The target is a PqqD family chaperone of lasso peptide biosynthesis, from Nocardia.

Target sequence: MDTTTPRPGLSFVRTEYGGVVLDLKQGEYWRLNPVGAEVFASLLAGDAADPVAAVLDRFDVDAVTAQRDVAELVSHLRAVGLVPS

Starting nanobody sequence: QVQLVESGGGLVQAGGSLRLSCAASGFTVSDYDMAWFRRAPGKEREFVAAILTGEDLAFYTDSVKGRFTISRDHAKNTVSLQMNSLRPEDTAVYYCAARRPVFDLGGSPYYWGQGTRVTVSA

Backbone model:
């Protein structure tokens, strides 16, 4: 359940295009496109999070596409260490 | 070849100001994400400030917010760090850094300058 919650020590800033995730202690940042920014923002909400719903609400995509894109993004976030495995 | 050369470091009294400059060659500063890092004696290198291409977004570590300003000069192909209200804890070697903007979470490696020393005396 909480395995999709971003790790502590991160800041998130929305931008005109999408968003930026910051780890200021390590001096790292990751750019997100518009869909990625909405998914990451949703994951920060924790137990109330529904990133698939957030994507469907904001973008003109079908549910199957949204589910796949969210799953792929969460997998990438885990691979780079932004979400715990 | 990408190269970054910092200048403007020196000795300054607490409360004073310095302006660091980073001259870039081999690329255009407006096409890259530009950053400043610093390493204090006996400590790990830490993030200070960045300015992202395309977004005109600048962000700072908490200890320098309101005192430091990062900016680009397109005509000179430089990035600068204006440092005001300096404190002894700002003493460090300051490094200019650059990397290509990417959106795939993989990131790009930083290109680093050799650093410029800033000493803030009480």
């Amino acid at each position: 359940m909480d395995t999709t919650t971003p790790r502590p020590g991160l800041s998130f800033v929305r931008t005109e295009y999408g968003g930026v995730v910051l780890d200021l202690k390590q001096g790292e940042y990751w750019r997100l496109n518009p869909v990625g920014a909405e998914v990451f923002a949703s994951l920060l909400a924790g137990d109330a999070a529904d990133p698939v719903a957030a994507v469907l609400d904001r973008f003109d995509v079908d549910a199957v596409t949204a589910q796949r894109d969210v799953a792929e993004l969460v997998s990438h976030l885990r691979a780079v260490g932004l979400v715990p495995s | 070849q990408v190269q970054l050369v910092e200048s403007g470091g020196g000795l300054v009294q607490a409360g004073g100001s310095l302006r660091l400059s980073c001259a870039a060659s081999g690329f255009t500063v407006s096409d890259y994400d530009m950053a400043w890092f610093r390493r204090a004696p006996g400590k790990e290198r830490e993030f200070v400030a960045a300015i992202l291409t395309g977004e005109d977004l600048a962000f700072y570590t908490d200890s320098v917010k309101g005192r430091f300003t990062i900016s680009r000069d397109h005509a000179k192909n430089t990035v600068s760090l204006q440092m005001n209200s300096l404190r002894p804890e700002d003493t460090a070697v300051y490094y200019c850094a650059a990397r290509r903007p990417v959106f795939d979470l993989g990131g790009s490696p930083y290109y680093w300058g050799q650093g410029t020393r800033v000493t803030v005396s009480a």

Every structure and binding effect here is a prediction model's best guess; none is measured.

## Variant 1

We begin with R99->F in the binder's CDR3, numbering each chain sequentially. The arginine forms a salt bridge with target E28 and lies against target Y29, hydrogen bonding to its side chain and backbone.

Predicted binding is far weaker, and the binder cannot be placed reliably. Phenylalanine offers neither charge nor side-chain hydrogen bonds, which probably explains the loss. The starting design remains our parent sequence, the one we keep editing until a variant beats it.

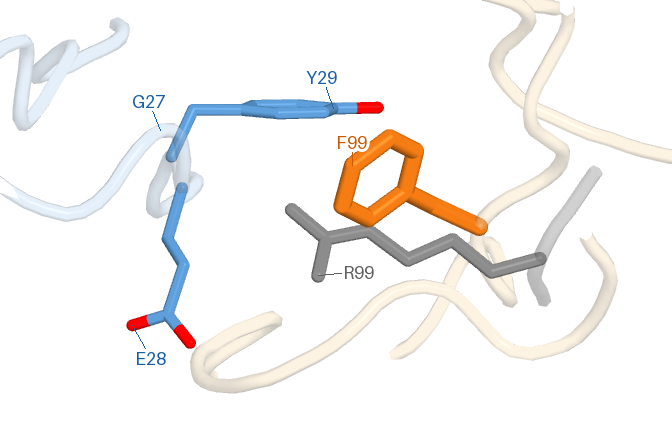
R99->F, with the old side chain gray, the new one orange, and target G27, E28 and Y29 blue. These views use one predicted model apiece and draw its polar contacts as dashes; the discussion ignores those that don't recur across predictions.

## Variant 2

In CDR2 we have T53->E/E55->Y/L57->M. T53 has a backbone hydrogen bond with target R31, E55 rests on target T15, and L57 grazes target V13, T15 and V20.

The combination is predicted to destabilize the complex. With no dependable structure, we cannot say which edit is responsible.

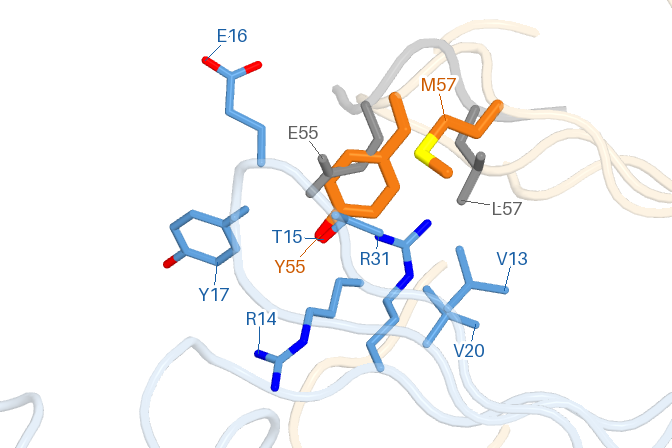
E55->Y/L57->M near target V13, T15, E16 and V20.

## Variant 3

A58->T changes a CDR2 residue with no lasting target contact.

The edit is predicted to be neutral, and we leave it behind. Threonine finds no steady partner either. Binder L57 settles against target V13 while binder F47 leaves target L24, shifts that may offset each other.

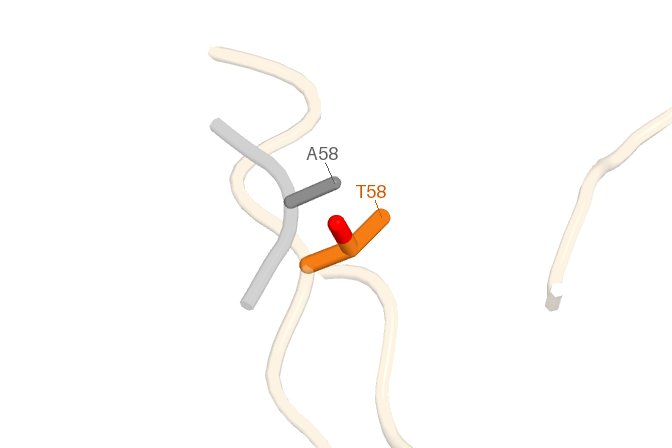
A58->T, with no target residue close enough to show.

## Variant 4

Now take P101->W/F103->W/Y110->H in CDR3. F103 leans on target Y17 and R31, whereas P101 only brushes target R31 and Y110 skims target G27, E28 and Y29.

The modelled interaction gets much weaker, with no clear binding geometry. Two tryptophans may crowd the loop, though the histidine could also contribute.

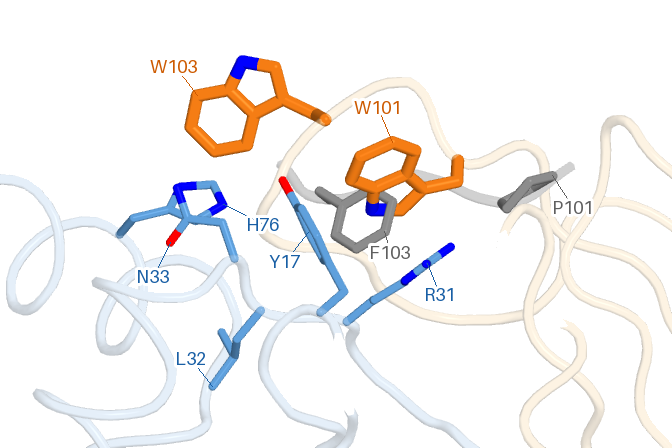
P101->W/F103->W near target Y17, R31, L32 and H76.

## Variant 5

G54->I/V102->K/S108->D spans CDR2 and CDR3. Neither G54 nor S108 steadily contacts the target, and V102 just reaches target R31.

Predicted binding is improved, and this becomes the parent sequence. I54 now sits against target T15 and R31, while K102 stays marginal and D108 has no steady partner. Binder E55 gains a hydrogen bond to the backbone of target E16, despite their like charges, and binder L57 meets target V13. Meanwhile, binder L52 loses target V20 and R31, and binder T53 loses its backbone hydrogen bond. Isoleucine's added packing is a plausible cause, but we cannot separate the three edits.

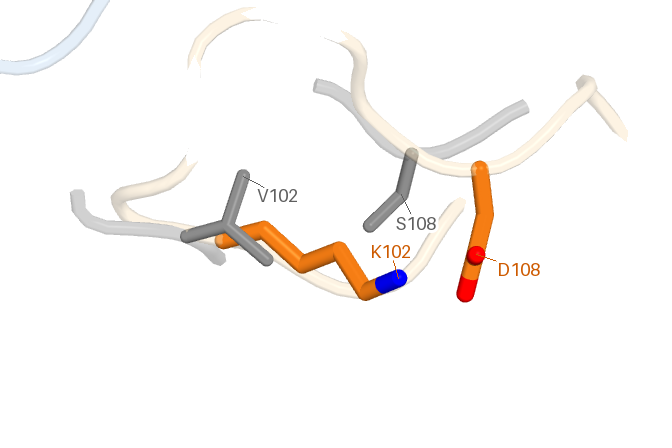
V102->K/S108->D, with no target residue near enough to draw.

## Variant 6

G107->Q adds a side chain at a CDR3 position with no consistent target contact.

This is predicted to stabilize the complex, so we carry it forward. The glutamine hydrogen bonds to target E28 and the backbone of target Y29, and lies against target W30. Its amide seems well suited to the polar groups along this strand. Elsewhere, binder L52 regains target V20, and binder I54 slips off target R31.

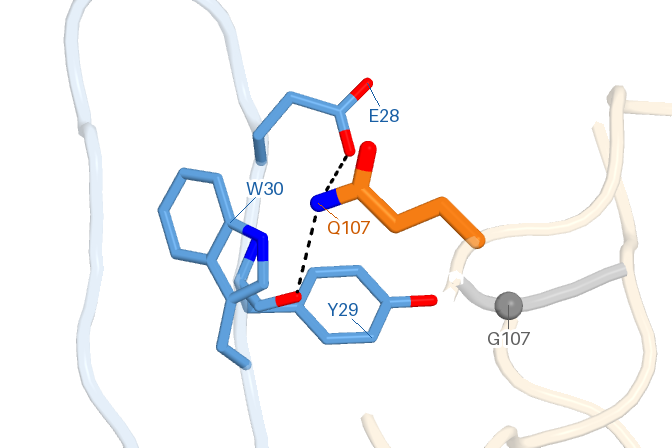
G107->Q beside target E28, Y29 and W30.

## Variant 7

At the same position, Q107->Y replaces the glutamine that engages target E28, Y29 and W30.

Predicted binding is reduced. Tyrosine holds none of those contacts, presumably because its rigid ring cannot put a polar group where the amide sits. A new salt bridge from binder K102 to target E28, and the return of binder I54 to target R31, apparently do not compensate.

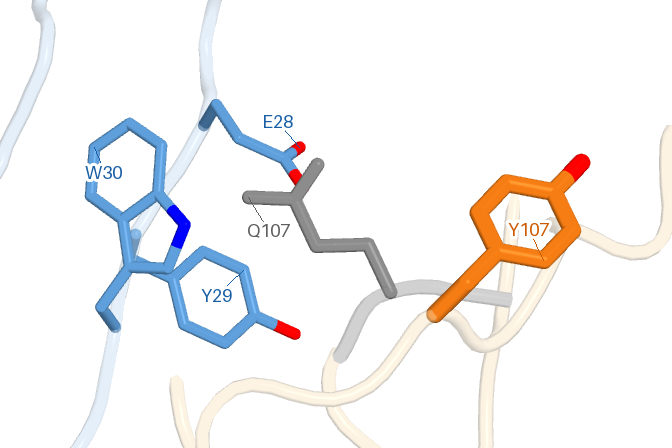
Q107->Y beside target E28, Y29 and W30.

## Variant 8

What about Q107->F? We again start from glutamine and its contacts with target E28, Y29 and W30.

The edit is predicted to be strongly deleterious. Phenylalanine only grazes target E28, although binder L105 picks up target L32. Both aromatic variants suggest that the amide's hydrogen bonds matter, but the contacts do not settle why this one costs more.

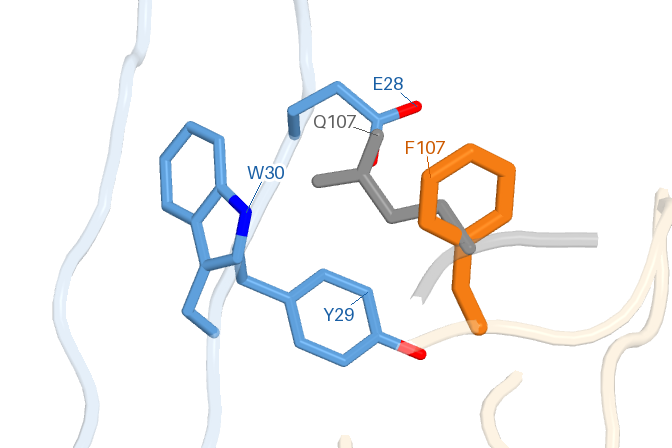
Q107->F with target E28, Y29 and W30.

## Variant 9

Next comes E55->Y/F59->M/Q107->R. In CDR2, E55 contacts target T15 and E16, and F59 covers target L22, L24 and Y29. Q107 engages target E28 through W30.

Predicted binding is much weaker, and no trustworthy complex emerges. Giving up an aromatic contact and hydrogen-bonding groups together may be too disruptive.

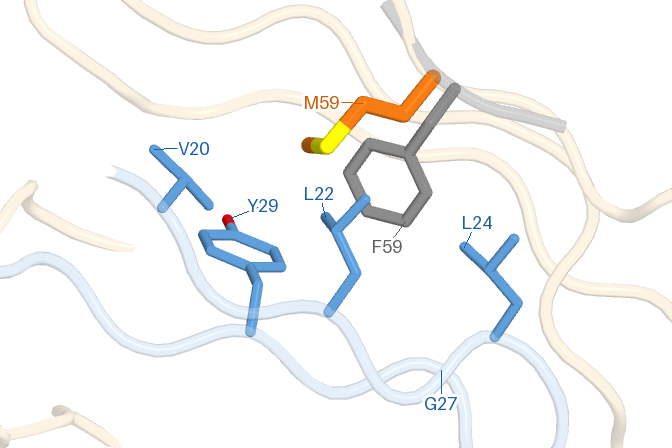
F59->M among target V20, L22, L24 and Y29.

## Variant 10

P101->E replaces the CDR3 proline that lightly touches target R31.

The modelled interaction gets weaker. Glutamate rests against that arginine but forms no salt bridge. The contacts do not explain the loss; perhaps proline helps hold the loop's shape.

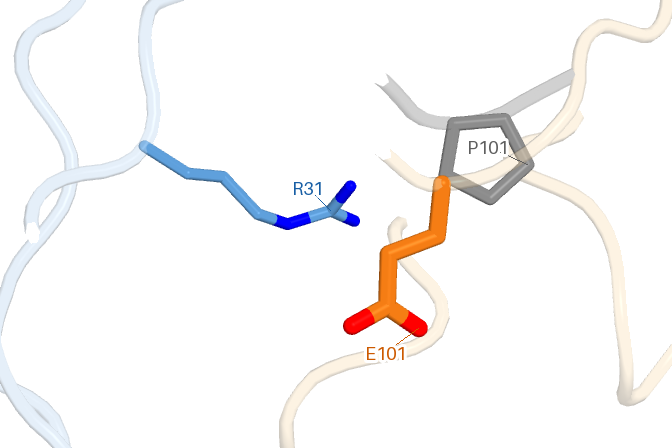
P101->E next to target R31.

## Variant 11

Further along CDR3, Y110->R replaces a tyrosine that skims target G27 and Y29.

Predicted binding is stronger, and R110 joins the parent sequence. It forms a salt bridge with target E28 and a hydrogen bond to the backbone of target G27. A long, positive side chain probably suits this acidic spot better than a loosely placed ring.

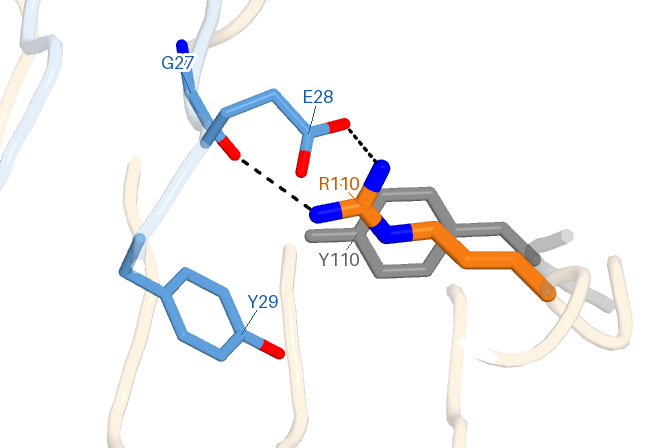
Y110->R beside target G27, E28 and Y29.

## Variant 12

Consider E55->N/R99->K/K102->Q. E55 touches target T15 and bonds to the target E16 backbone, R99 pairs with target E28 and bonds to target Y29, and K102 brushes target R31.

Predicted binding is sharply reduced. K99 keeps the salt bridge and packing but loses the hydrogen bond, N55 scarcely reaches target E16, and Q102 stays peripheral. The missing hydrogen bonds are likely culprits, so charge alone may not suffice at position 99.

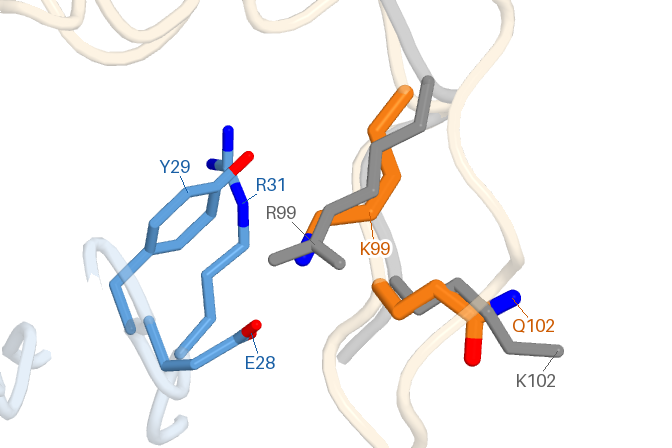
R99->K/K102->Q with target E28, Y29 and R31.

## Variant 13

D33->T/L52->N/I54->V brings in CDR1, where D33 hydrogen bonds to target Y29 and forms a salt bridge with target R31. L52 lies against target V20 and Y29, and I54 against target T15.

These edits are predicted to destabilize the complex greatly, leaving the binder's placement uncertain. Lost charge and reduced hydrophobic surface could both contribute.

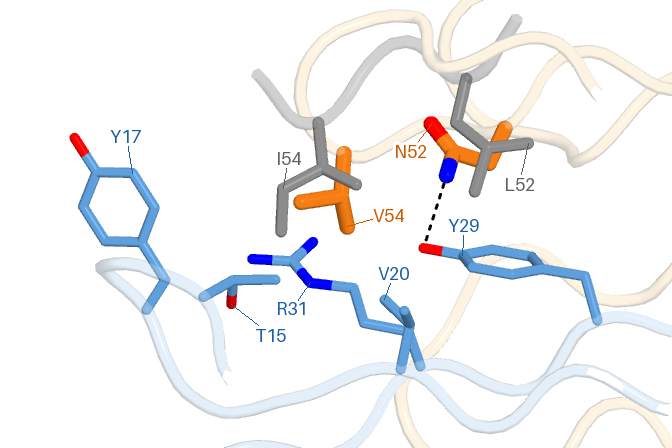
L52->N/I54->V near target T15, V20, Y29 and R31.

## Variant 14

Now we have L52->V/E55->R/K102->D. L52 contacts target V20 and Y29, E55 contacts target T15 and E16, and K102 sits at the fringe of target R31.

The modelled interaction gets far weaker. R55 makes a salt bridge with target E16 but lacks the backbone hydrogen bond, the shorter V52 misses target V20, and D102 remains marginal. Binder L57 and F59 also shift their contacts, so disturbed CDR2 packing may be involved.

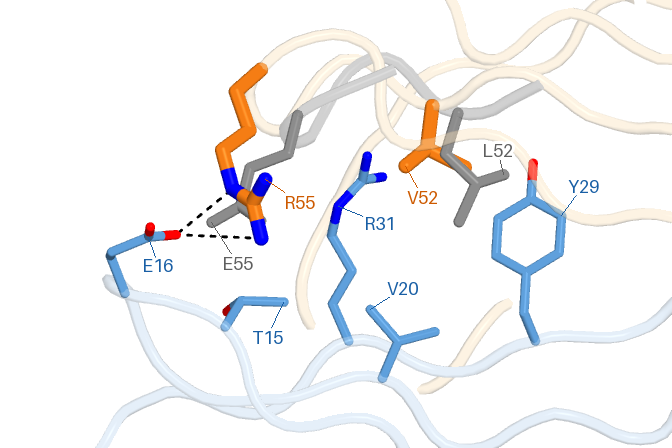
L52->V/E55->R near target T15, E16, V20 and Y29.

## Variant 15

Here is E55->R alone. The glutamate rests on target T15 and bonds to the backbone of target E16, close to that residue's own negative charge.

The edit is predicted to be deleterious. Arginine forms the salt bridge with target E16, yet gives up both original contacts, and binder R99 loses its hydrogen bond to target Y29. Those interactions appear to outweigh the better charge match.

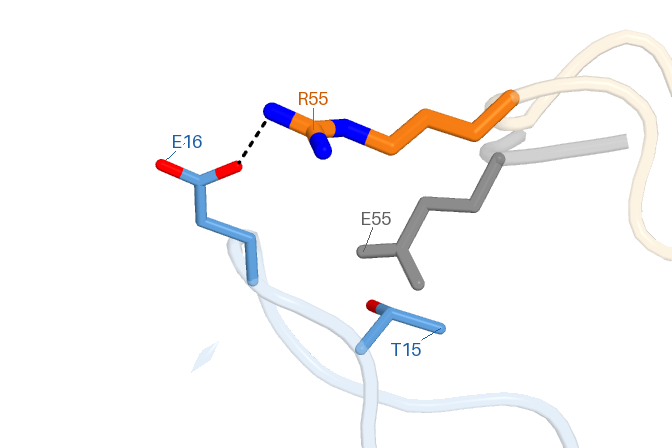
E55->R beside target T15 and E16.

## Variant 16

L52->K/I54->L/E55->D stays within CDR2. L52 meets target V20 and Y29, both I54 and E55 meet target T15, and E55 bonds to the target E16 backbone.

Predicted binding is greatly reduced, with no reliable arrangement to inspect. Lysine may be unwelcome on a hydrophobic patch, and aspartate may be too short for the backbone bond.

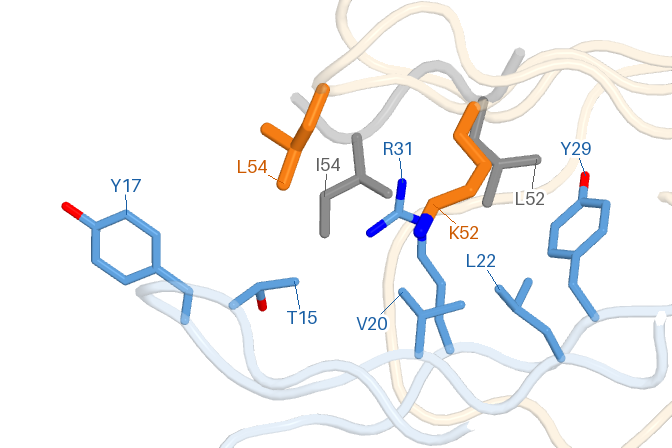
L52->K/I54->L near target T15, V20, L22 and Y29.

## Variant 17

D33->A changes only the CDR1 aspartate that links target Y29 and R31.

Predicted binding is far weaker, and the complex is poorly defined. Alanine can make neither the hydrogen bond nor the salt bridge, which suggests that the carboxylate is an anchor.

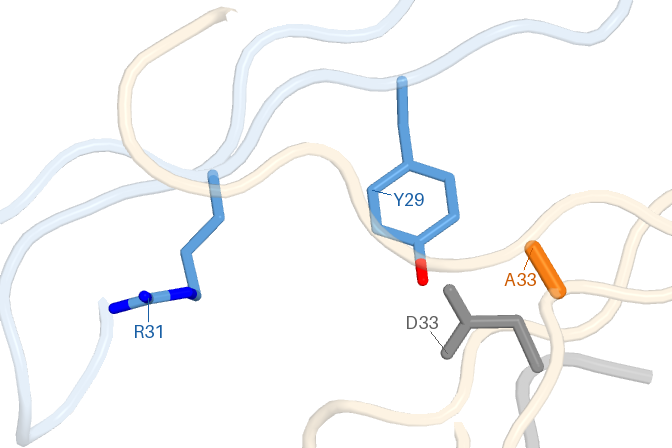
D33->A beside target Y29 and R31.

## Variant 18

D33->L swaps the same aspartate, partner of target Y29 and R31, for a similarly branched hydrocarbon.

This too is predicted to be strongly deleterious, with no convincing placement. Restoring bulk does not rescue the loss, so the polar chemistry is probably what counts.

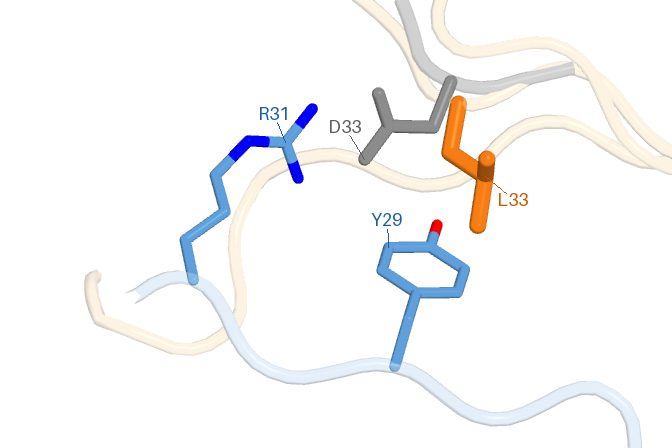
D33->L laid onto the parent sequence's pose, with target Y29 and R31.

## Variant 19

Take I54->T/R99->K/R110->H. I54 touches target T15. Both arginines pair with target E28, with R99 also bonding to target Y29 and R110 to the target G27 backbone.

The modelled interaction gets much weaker, and its geometry is unresolved. Replacing both arginines around target E28 is a plausible cause, though the threonine may share the blame.

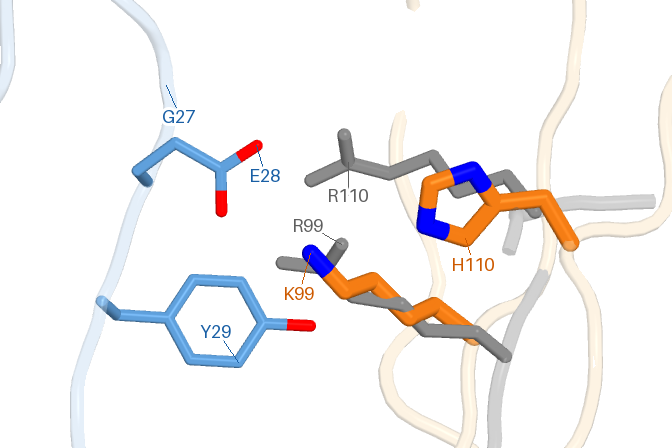
R99->K/R110->H laid onto the parent sequence's pose, with target G27, E28 and Y29.

## What the predictions favor

The best design is variant 11, carrying G54->I/V102->K/G107->Q/S108->D/Y110->R. Its predicted binding is far stronger than the starting design's, with moderate confidence in the interface.

Final sequence: QVQLVESGGGLVQAGGSLRLSCAASGFTVSDYDMAWFRRAPGKEREFVAAILTIEDLAFYTDSVKGRFTISRDHAKNTVSLQMNSLRPEDTAVYYCAARRPKFDLGQDPRYWGQGTRVTVSA

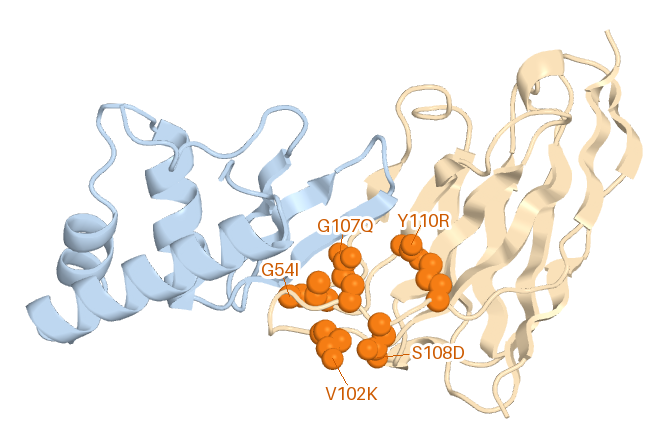
The final complex, with the target pale blue, the binder pale orange, and side chains that differ from the start as orange spheres.

The predictions favor polar partners along the target stretch from G27 to R31. On the binder, that means aspartate at 33 for target Y29 and R31, arginines at 99 and 110 for target E28, and glutamine at 107 for target E28 and the Y29 backbone.

Around these, the modelled interface uses hydrophobic side chains. Binder F47, L52, L57 and F59 cover target V13, V20, L22, L24 and Y29, while binder I54 meets target T15, binder F103 meets target R31, and binder L105 meets target W30 and H76. None of these is tested alone.

The predictions argue against nonpolar residues at binder position 33, phenylalanine at 99, aromatic rings at 107 and glutamate at 101. They also favor glutamate over arginine at 55, suggesting that a new salt bridge may not repay the hydrogen bonds and packing it displaces.